The target is a SecDF P1 head subdomain domain-containing protein from Pelagibacterium: MRKIVFSLVLGLWASMGFATASAAETLVLDIEEAAMAVDGQTGRPVLDIRLEAGSAKTFGDLTVRHLSEVLDVVLDGKILTSPRVQSPILEGSLRITGDFSEAEVEAMAERIASGATFEVRTGTP

The starting antibody Fv, numbered sequentially along each chain, is: VH: EVQLVESGGGLVQPGGSLRLSCAASGFTISFGAMHWVRQAPGKGLEWVASIKPAYGSTSYADSVKGRFTISADTSKNTAYLQMNSLRAEDTAVYYCARLFLRSGGKARMYWGQGTLVTVSS VL: DIQMTQSPSSLSASVGDRVTITCRASQSIGNLLAWYQQKPGKAPKLLIYSASNLESGVPSRFSGSRSGTDFTLTISSLQPEDFATYYCQQNGLLSSLILTFGQGTKVEIK

A model of the two together, with the target as the first chain:
Amino acid sequence: MRKIVFSLVLGLWASMGFATASAAETLVLDIEEAAMAVDGQTGRPVLDIRLEAGSAKTFGDLTVRHLSEVLDVVLDGKILTSPRVQSPILEGSLRITGDFSEAEVEAMAERIASGATFEVRTGTP
Amino acid sequence: EVQLVESGGGLVQPGGSLRLSCAASGFTISFGAMHWVRQAPGKGLEWVASIKPAYGSTSYADSVKGRFTISADTSKNTAYLQMNSLRAEDTAVYYCARLFLRSGGKARMYWGQGTLVTVSS
Amino acid sequence: DIQMTQSPSSLSASVGDRVTITCRASQSIGNLLAWYQQKPGKAPKLLIYSASNLESGVPSRFSGSRSGTDFTLTISSLQPEDFATYYCQQNGLLSSLILTFGQGTKVEIK
């Protein structure tokens, strides 16, 4: 039985109508483990990420501050997805979803393992 | 701390069976893949089998297909290698291993200490 | 599947020598290659991860490099404790559950 937090996209849509503007932030995240997976509900390739403890804490705090706001998920300077923060993400587990092929997800995992910068950005339309 | 501890090795006759265990701690095996690698006396490292427990996906080296079965029990955080129809050439130290794909270029494989399987008449 | 061709299979060297061991991947694997040292009766010990990164506690005389699909482990000045067998290993890429090892290079005392 796997404790995978729903994708950032799915977890971030719950709080429509209560967004408040916040200062823009960029947060570089340290990843303890990344893996390609197949979402059991959609059958699509996804990238599962478990953050290192320090990043789990700072990311959790960021999601509290930016409830109902758009969060850009960025790998190596390229936006992978831009979900809305629907609820705080406190356990440091993320599922990156989108219209990705297996090859694309594998390339993301390879870039992470090869030293690519993984970050989140707030405050951008 | 990541730890992998193999057990279940021993002496067995040709045609016999053994089940190896790899108890993991410091991480959850359901998140990625677990591997078995063996090394016969005086020989190099040979990959044997792998499993992704979340999917039940498995893969086997040709030398063991049909005779060995890799499995996992995520509730016990343990991987297994069921070895049937054992042959003398299966004599080896069997290691379990785990690859972590970490950021910052820190991806690496962790290994257990190994368990010896001897197949002899 | 990815094939790893490691050379040489053995070499003889003296303390103080510069030793070079190579691995070639049959297709691109990026930097996802590790180097291990193994002494008789012991599990493999990680030396180099991600092609060129030195594992904590490994002496700085060990280094790794990559040129395309060619990977090199170098020992700049061989020490008595470095007589061992060395393996390259591609890091279990990505869409496959298959690990691939080089056949090993035994470094012996001349």
């Amino acid at each position: 039985m796997r404790k995978i937090v729903f994708s950032l996209v799915l977890g971030l849509w719950a709080s429509m109508g209560f967004a408040t503007a916040s200062a823009a932030e960029t947060l570089v995240l340290d990843i303890e483990e990344a893996a390609m997976a197949v979402d059991g509900q959609t059958g699509r390739p996804v990238l599962d990420i478990r953050l290192e403890a320090g990043s789990a804490k700072t990311f959790g705090d960021l999601t509290v501050r930016h409830l109902s706001e758009v969060l850009d998920v960025v790998l190596d300077g390229k936006i992978l997805t831009s979900p809305r923060v629907q609820s705080p993400i406190l356990e440091g587990s993320l599922r990156i979803t989108g219209d990705f092929s297996e090859a694309e997800v594998e390339a993301m995992a390879e870039r992470i393992a090869s030293g690519a910068t993984f970050e989140v950005r707030t405050g951008t339309p | 701390e990541v730890q992998l501890v193999e057990s279940g090795g021993g002496l067995v006759q040709p045609g016999g069976s053994l089940r190896l265990s790899c108890a993991a701690s410091g991480f959850t095996i359901s998140f990625g893949a677990m591997h078995w690698v063996r090394q016969a006396p005086g020989k190099g490292l040979e990959w044997v089998a792998s499993i992704k427990p979340a999917y039940g996906s498995t893969s086997y080296a040709d030398s063991v297909k049909g005779r060995f079965t890799i499995s996992a029990d995520t509730s016990k955080n343990t991987a297994y290698l069921q070895m049937n129809s054992l042959r003398a050439e299966d004599t080896a130290v069997y290691y379990c291993a785990r690859l972590f794909l970490r950021s910052g270029g820190k991806a690496r494989m962790y290994w257990g200490q190994g368990t010896l399987v001897t197949v002899s008449s | 599947d990815i094939q790893m061709t490691q050379s040489p299979s053995s070499l003889s060297a003296s303390v103080g020598d510069r030793v070079t061991i190579t691995c070639r991947a049959s297709q691109s694997i990026g930097n996802l290659l590790a180097w291990y040292q193994q002494k008789p009766g012991k599990a493999p010990k990680l030396l180099i991860y991600s092609a060129s990164n030195l594992e904590s506690g490994v002496p700085s005389r060990f280094s790794g490099s990559r040129s395309g699909t060619d990977f090199t482990l170098t020992i700049s000045s061989l020490q008595p404790e470095d007589f061992a067998t060395y393996y390259c290993q591609q890091n279990g890429l990505l869409s496959s559950l298959i690990l691939t090892f080089g056949q090993g290079t035994k470094v012996e005392i001349k």

Every structure and effect described here comes from a computer prediction, not a measurement.

Is a candidate with heavy-chain Ala54 to Asn, heavy-chain Ser103 to Phe and light-chain Leu32 to Gly predicted to bind more tightly than the starting design? Ala54 has no stable contact, Ser103 hydrogen-bonds to the backbone of target Ile31, and Leu32 rests against target Glu110. No, far less tightly, and no reliable pose emerges. Phenylalanine may crowd the backbone pairing, while glycine removes a packing side chain.

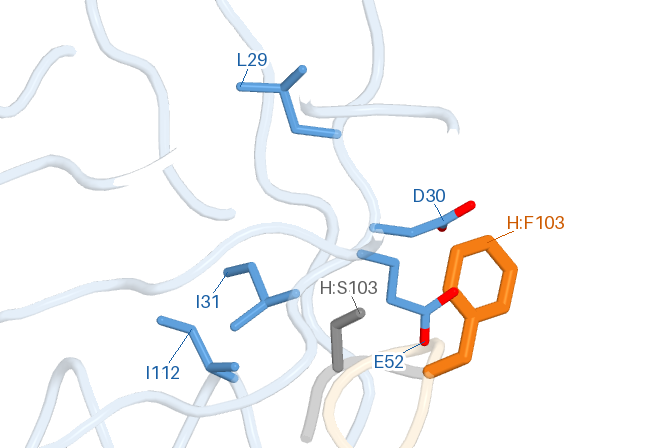
Heavy-chain Ser103 to Phe, overlaid on the earlier pose near target Asp30, Ile31 and Glu52, with the old side chain gray, the new one orange and the target blue. The close-ups each come from a single predicted structure, whose polar contacts are dashed; the text goes by what most predictions agree on, which may be fewer bonds.

What do heavy-chain Phe31 to Leu, heavy-chain Arg98 to Thr and light-chain Ser95 to Pro do to predicted affinity? Phe31 lies across target Glu33, Ala35, Asp48 and Ile49, Arg98 forms a salt bridge with Glu33, and Ser95's backbone hydrogen-bonds to target Glu106. They lower it sharply, leaving the pose uncertain. Losing the ring, the charge or the backbone NH could each contribute.

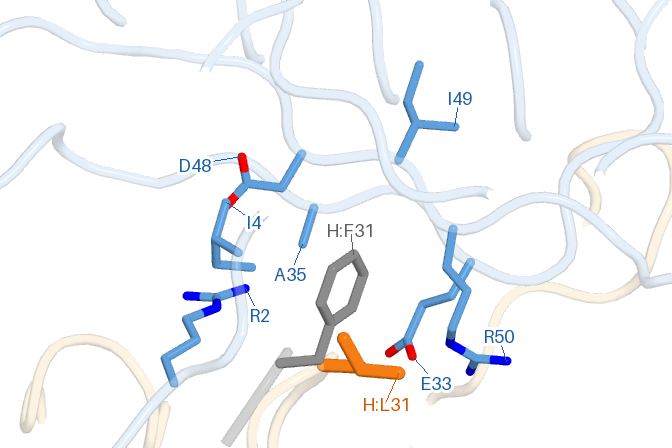
Heavy-chain Phe31 to Leu, overlaid on the earlier pose near target Glu33, Ala35, Asp48 and Ile49.

Are heavy-chain Phe31 to Tyr, heavy-chain Gly104 to Trp and light-chain Leu94 to Phe expected to worsen binding? Phe31 covers the target's strands, Gly104 grazes target Ile112 and Gly115, and Leu94 leans on target Glu106. Yes, greatly, with no dependable pose. Every swap adds bulk, so crowding is a plausible cause.

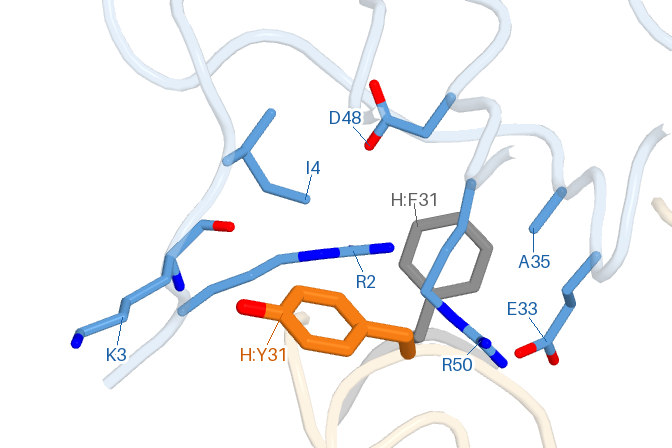
Heavy-chain Phe31 to Tyr, overlaid on the earlier pose near target Glu33, Ala35, Asp48 and Arg50.

What is the verdict on Lys52 to Arg, Arg98 to Lys and Lys106 to Arg, all heavy-chain? Lys52 brushes target Met36, Arg98 pairs with target Glu33, and Lys106 skims target Ala113. Strongly beneficial in the prediction, and this becomes the incumbent. Lys98 keeps the salt bridge, Arg106 forms one with target Glu52, and Arg52 just reaches Met36 and target Glu106, though some contacts elsewhere lapse. Arginine's longer reach may suit this acidic surface, but no swap can take sole credit.

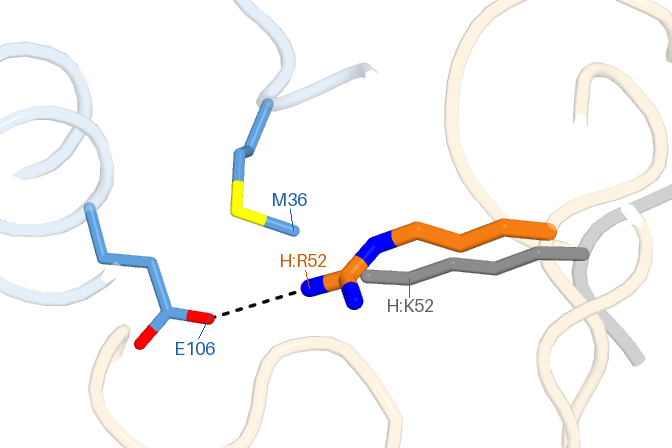
Heavy-chain Lys52 to Arg beside target Met36 and Glu106.

And what happens to predicted affinity with heavy-chain Tyr55 to Arg, heavy-chain Phe100 to Asn and light-chain Gly30 to Ala? Tyr55 sits on target Ala37 and Val38, Phe100 sits on target Glu33, and Gly30 has no lasting partner. It falls. Arg55 meets target Met36 and forms a salt bridge with Glu102, Asn100 stays on Glu33, and Ala30 remains unengaged. However, heavy-chain Phe31 loses target Ile49 and Arg50, and light-chain Leu32 loses target Glu110. The added charge pair may not repay the lost aromatic packing.

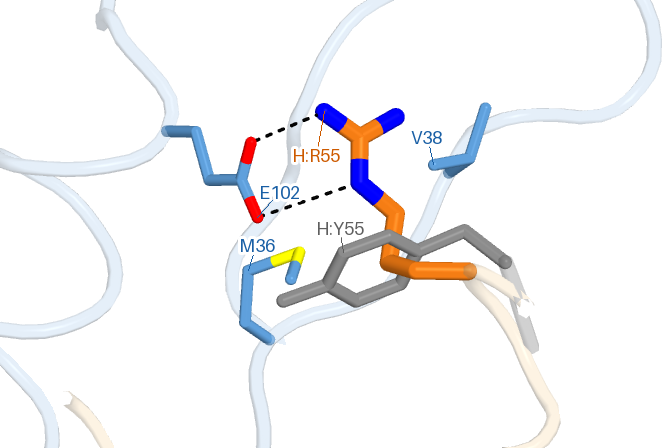
Heavy-chain Tyr55 to Arg near target Met36, Val38 and Glu102, with the old binder overlaid on the new pose.

Does light-chain Ser95 to Leu tighten modelled binding? In the incumbent, Ser95 only grazes target Glu106. No, it stays about as tight, so the incumbent stands. Leu95 packs against Glu106 and hydrogen-bonds to it through its backbone, while heavy-chain Tyr55 gains target Met36 and Glu102. These contacts don't explain the lack of gain.

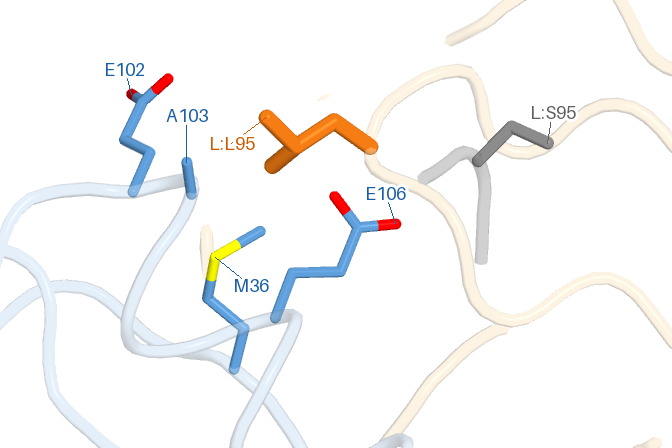
Light-chain Ser95 to Leu near target Glu102, Ala103 and Glu106.

What does light-chain Gly30 to Leu do to computed affinity? This CDR-L1 glycine has no consistent target contact. The swap raises it and is carried forward. Leu30 settles against Ser114 at the end of the target's helix. Light-chain Asn31 now hydrogen-bonds to Ser114's backbone, and the backbone of light-chain Leu93 bonds to target Glu110. Leucine probably bridges a gap that glycine and alanine cannot, helping its neighbors seat.

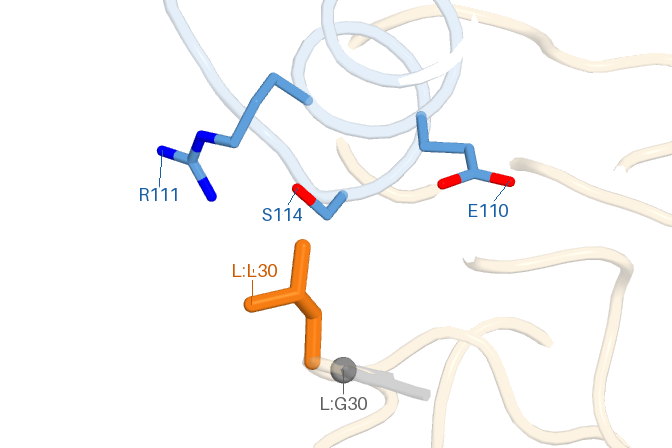
Light-chain Gly30 to Leu near target Glu110, Arg111 and Ser114.

Will heavy-chain Arg52 to Tyr weaken predicted binding? By now, Arg52 forms a salt bridge with target Glu106. Yes, it weakens it. Tyr52 packs against target Met36 and hydrogen-bonds to its backbone, but the salt bridge is gone. Reaching the glutamate with a positive charge seems to be worth more.

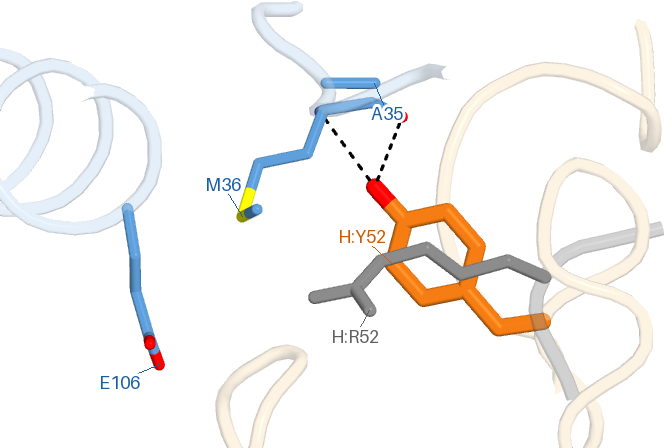
Heavy-chain Arg52 to Tyr near target Ala35, Met36 and Glu106.

How do heavy-chain Phe31 to Leu and Arg106 to Tyr fare? Phe31 spans target Glu33, Ala35 and Asp48 through Arg50, while Arg106 pairs with target Glu52. They are predicted to be highly detrimental, and no trustworthy pose appears. Leucine probably covers the strands less well than a flat ring, and tyrosine cannot form the salt bridge. Either could be responsible.

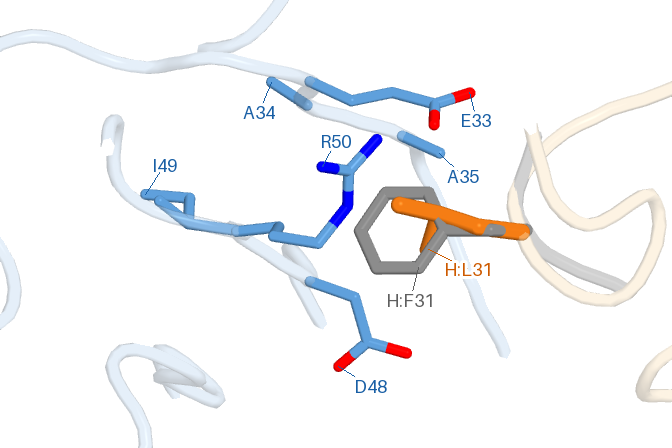
Heavy-chain Phe31 to Leu near target Glu33, Ala35, Asp48, Ile49 and Arg50.

Where do heavy-chain Phe31 to Tyr and Lys98 to Glu leave predicted affinity? Both original residues meet target Glu33, by packing and by a salt bridge respectively. Much reduced, with the pose unresolved. Glu98 would likely repel Glu33, which makes the effect of tyrosine's hydroxyl impossible to judge separately.

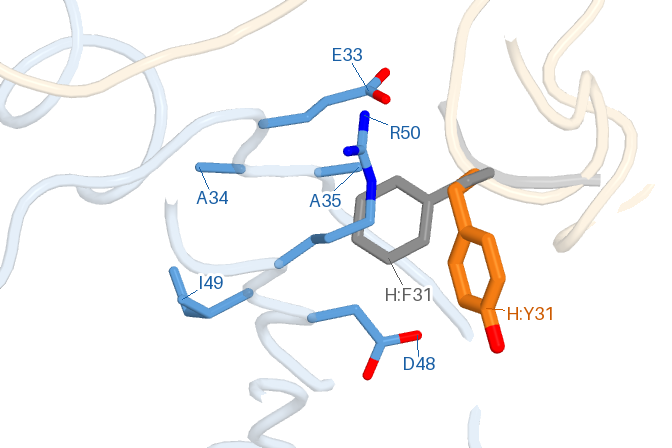
Heavy-chain Phe31 to Tyr, overlaid on the earlier pose near target Glu33, Ala35, Asp48 and Arg50.

Do heavy-chain Tyr55 to Phe and light-chain Gly92 to Arg give tighter modelled binding than the incumbent? Tyr55 covers target Met36 through Val38, and Gly92 just brushes target Glu110. No, about the same, and neither is kept. Phe55 retains that packing and adds target Glu102, suggesting the hydroxyl is dispensable. Arg92 forms a salt bridge with Glu110, yet the pair brings no clear gain.

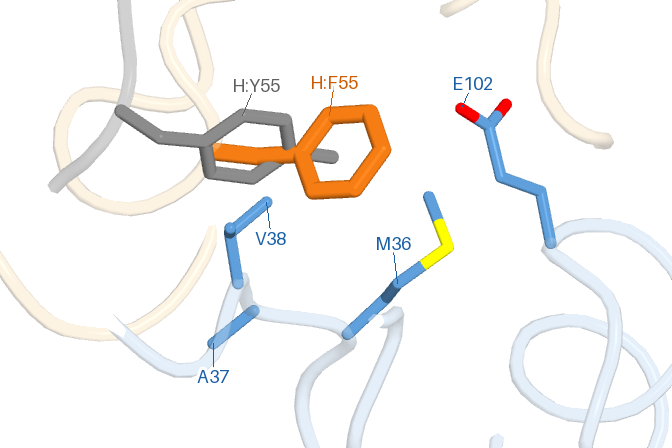
Heavy-chain Tyr55 to Phe near target Met36, Ala37, Val38 and Glu102.

What do heavy-chain Lys98 to His and Phe100 to His do to expected affinity? These CDR-H3 residues hold target Glu33 by charge and by packing. They lower it substantially. His98 offers Glu33 only a hydrogen bond, while His100 still packs there and bonds to the backbone of target Glu32. Light-chain Leu32 and Leu93 also lose target Glu110. Histidine, being mostly neutral, is probably a poor stand-in for lysine.

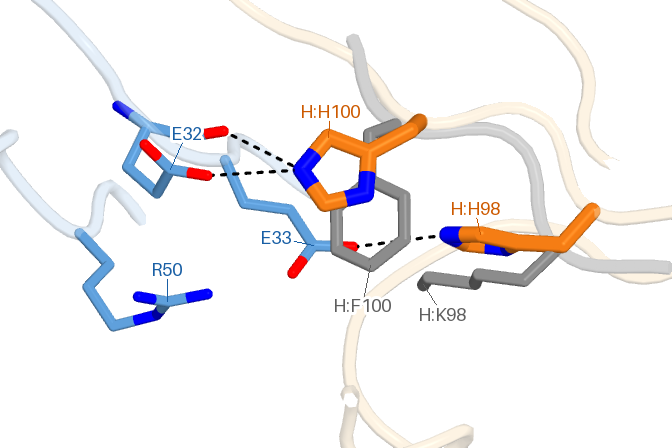
Heavy-chain Lys98 to His and Phe100 to His near target Glu32, Glu33 and Arg50.

Are heavy-chain Ser57 to Gly and light-chain Ser95 to Leu predicted to bind the target worse? Ser57 has no regular contact, and Ser95 sits lightly against target Glu106. No, better, making this the incumbent. Leu95 lies along Glu102, Ala103 and Glu106 on the target's helix, while Gly57 stays out of contact. Leu95 alone was neutral earlier, so it may need help from Gly57 or the since-added light-chain Leu30.

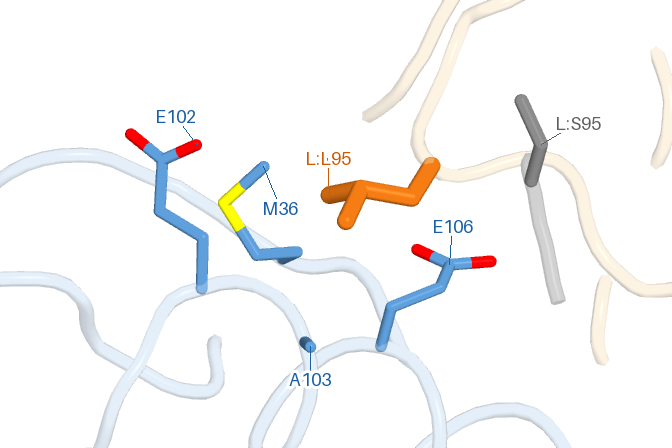
Light-chain Ser95 to Leu near target Met36, Glu102, Ala103 and Glu106.

What is the verdict on heavy-chain Phe27 to Gly and Phe31 to Ala? Phe27 skims target Arg50, and Phe31 covers the adjoining strand surface. Severely detrimental in the prediction, with no convincing pose. Alanine would leave that surface bare, and glycine may loosen CDR-H1.

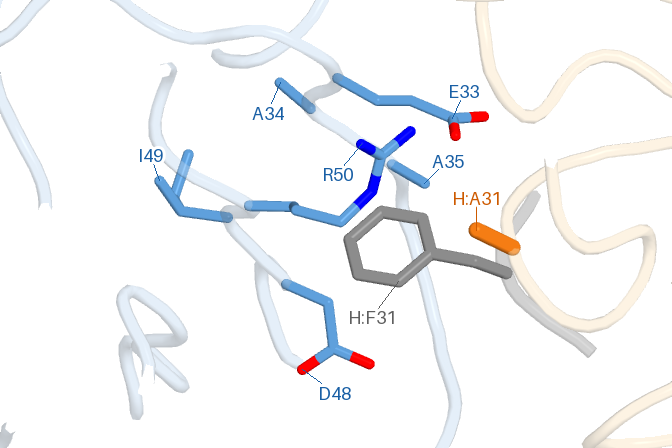
Heavy-chain Phe31 to Ala, overlaid on the earlier pose near target Glu33, Ala35, Asp48, Ile49 and Arg50.

The best design carries heavy-chain Arg52, Gly57, Lys98 and Arg106 with light-chain Leu30 and Leu95. It has a confidently modelled interface and is predicted to bind far better than the start: VH: EVQLVESGGGLVQPGGSLRLSCAASGFTISFGAMHWVRQAPGKGLEWVASIRPAYGGTSYADSVKGRFTISADTSKNTAYLQMNSLRAEDTAVYYCAKLFLRSGGRARMYWGQGTLVTVSS VL: DIQMTQSPSSLSASVGDRVTITCRASQSILNLLAWYQQKPGKAPKLLIYSASNLESGVPSRFSGSRSGTDFTLTISSLQPEDFATYYCQQNGLLLSLILTFGQGTKVEIK

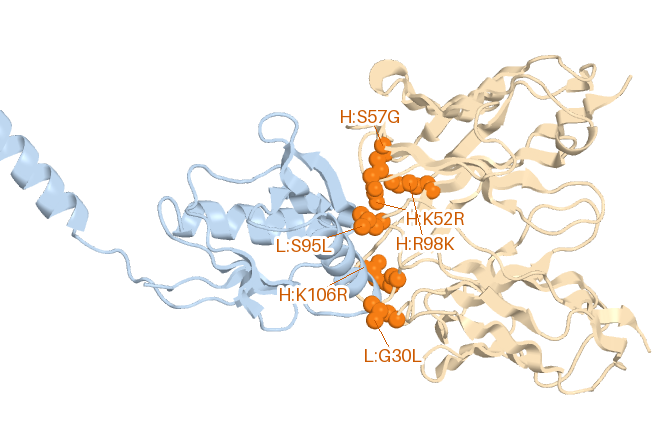
The final complex, with the target pale blue, the binder pale orange and the changed side chains as orange spheres.

The predictions favor a binder that meets this target's glutamates with long, positive side chains: heavy-chain Arg52 at Glu106, Lys98 at Glu33, Arg102 at Glu32 and Arg106 at Glu52. They favor aromatic rings at heavy-chain 31, 55 and 100 over the target's strands, and heavy-chain Leu101 and Ser103 placed to pair with the backbone of target Ala34 and Ile31. Along the target's helix, they favor light-chain leucines at 30, 32 and 95.

Avoid giving up the positive charges at heavy-chain 52, 98 and 106, and be wary of bulk at heavy-chain 103 and 104 or of replacing heavy-chain Phe31. Apart from position 52, those warnings rest on combined swaps. Extra salt bridges from heavy-chain 55 or light-chain 92 came with no predicted gain, so charge appears most useful where it preserves the surrounding packing, and even then is no guarantee.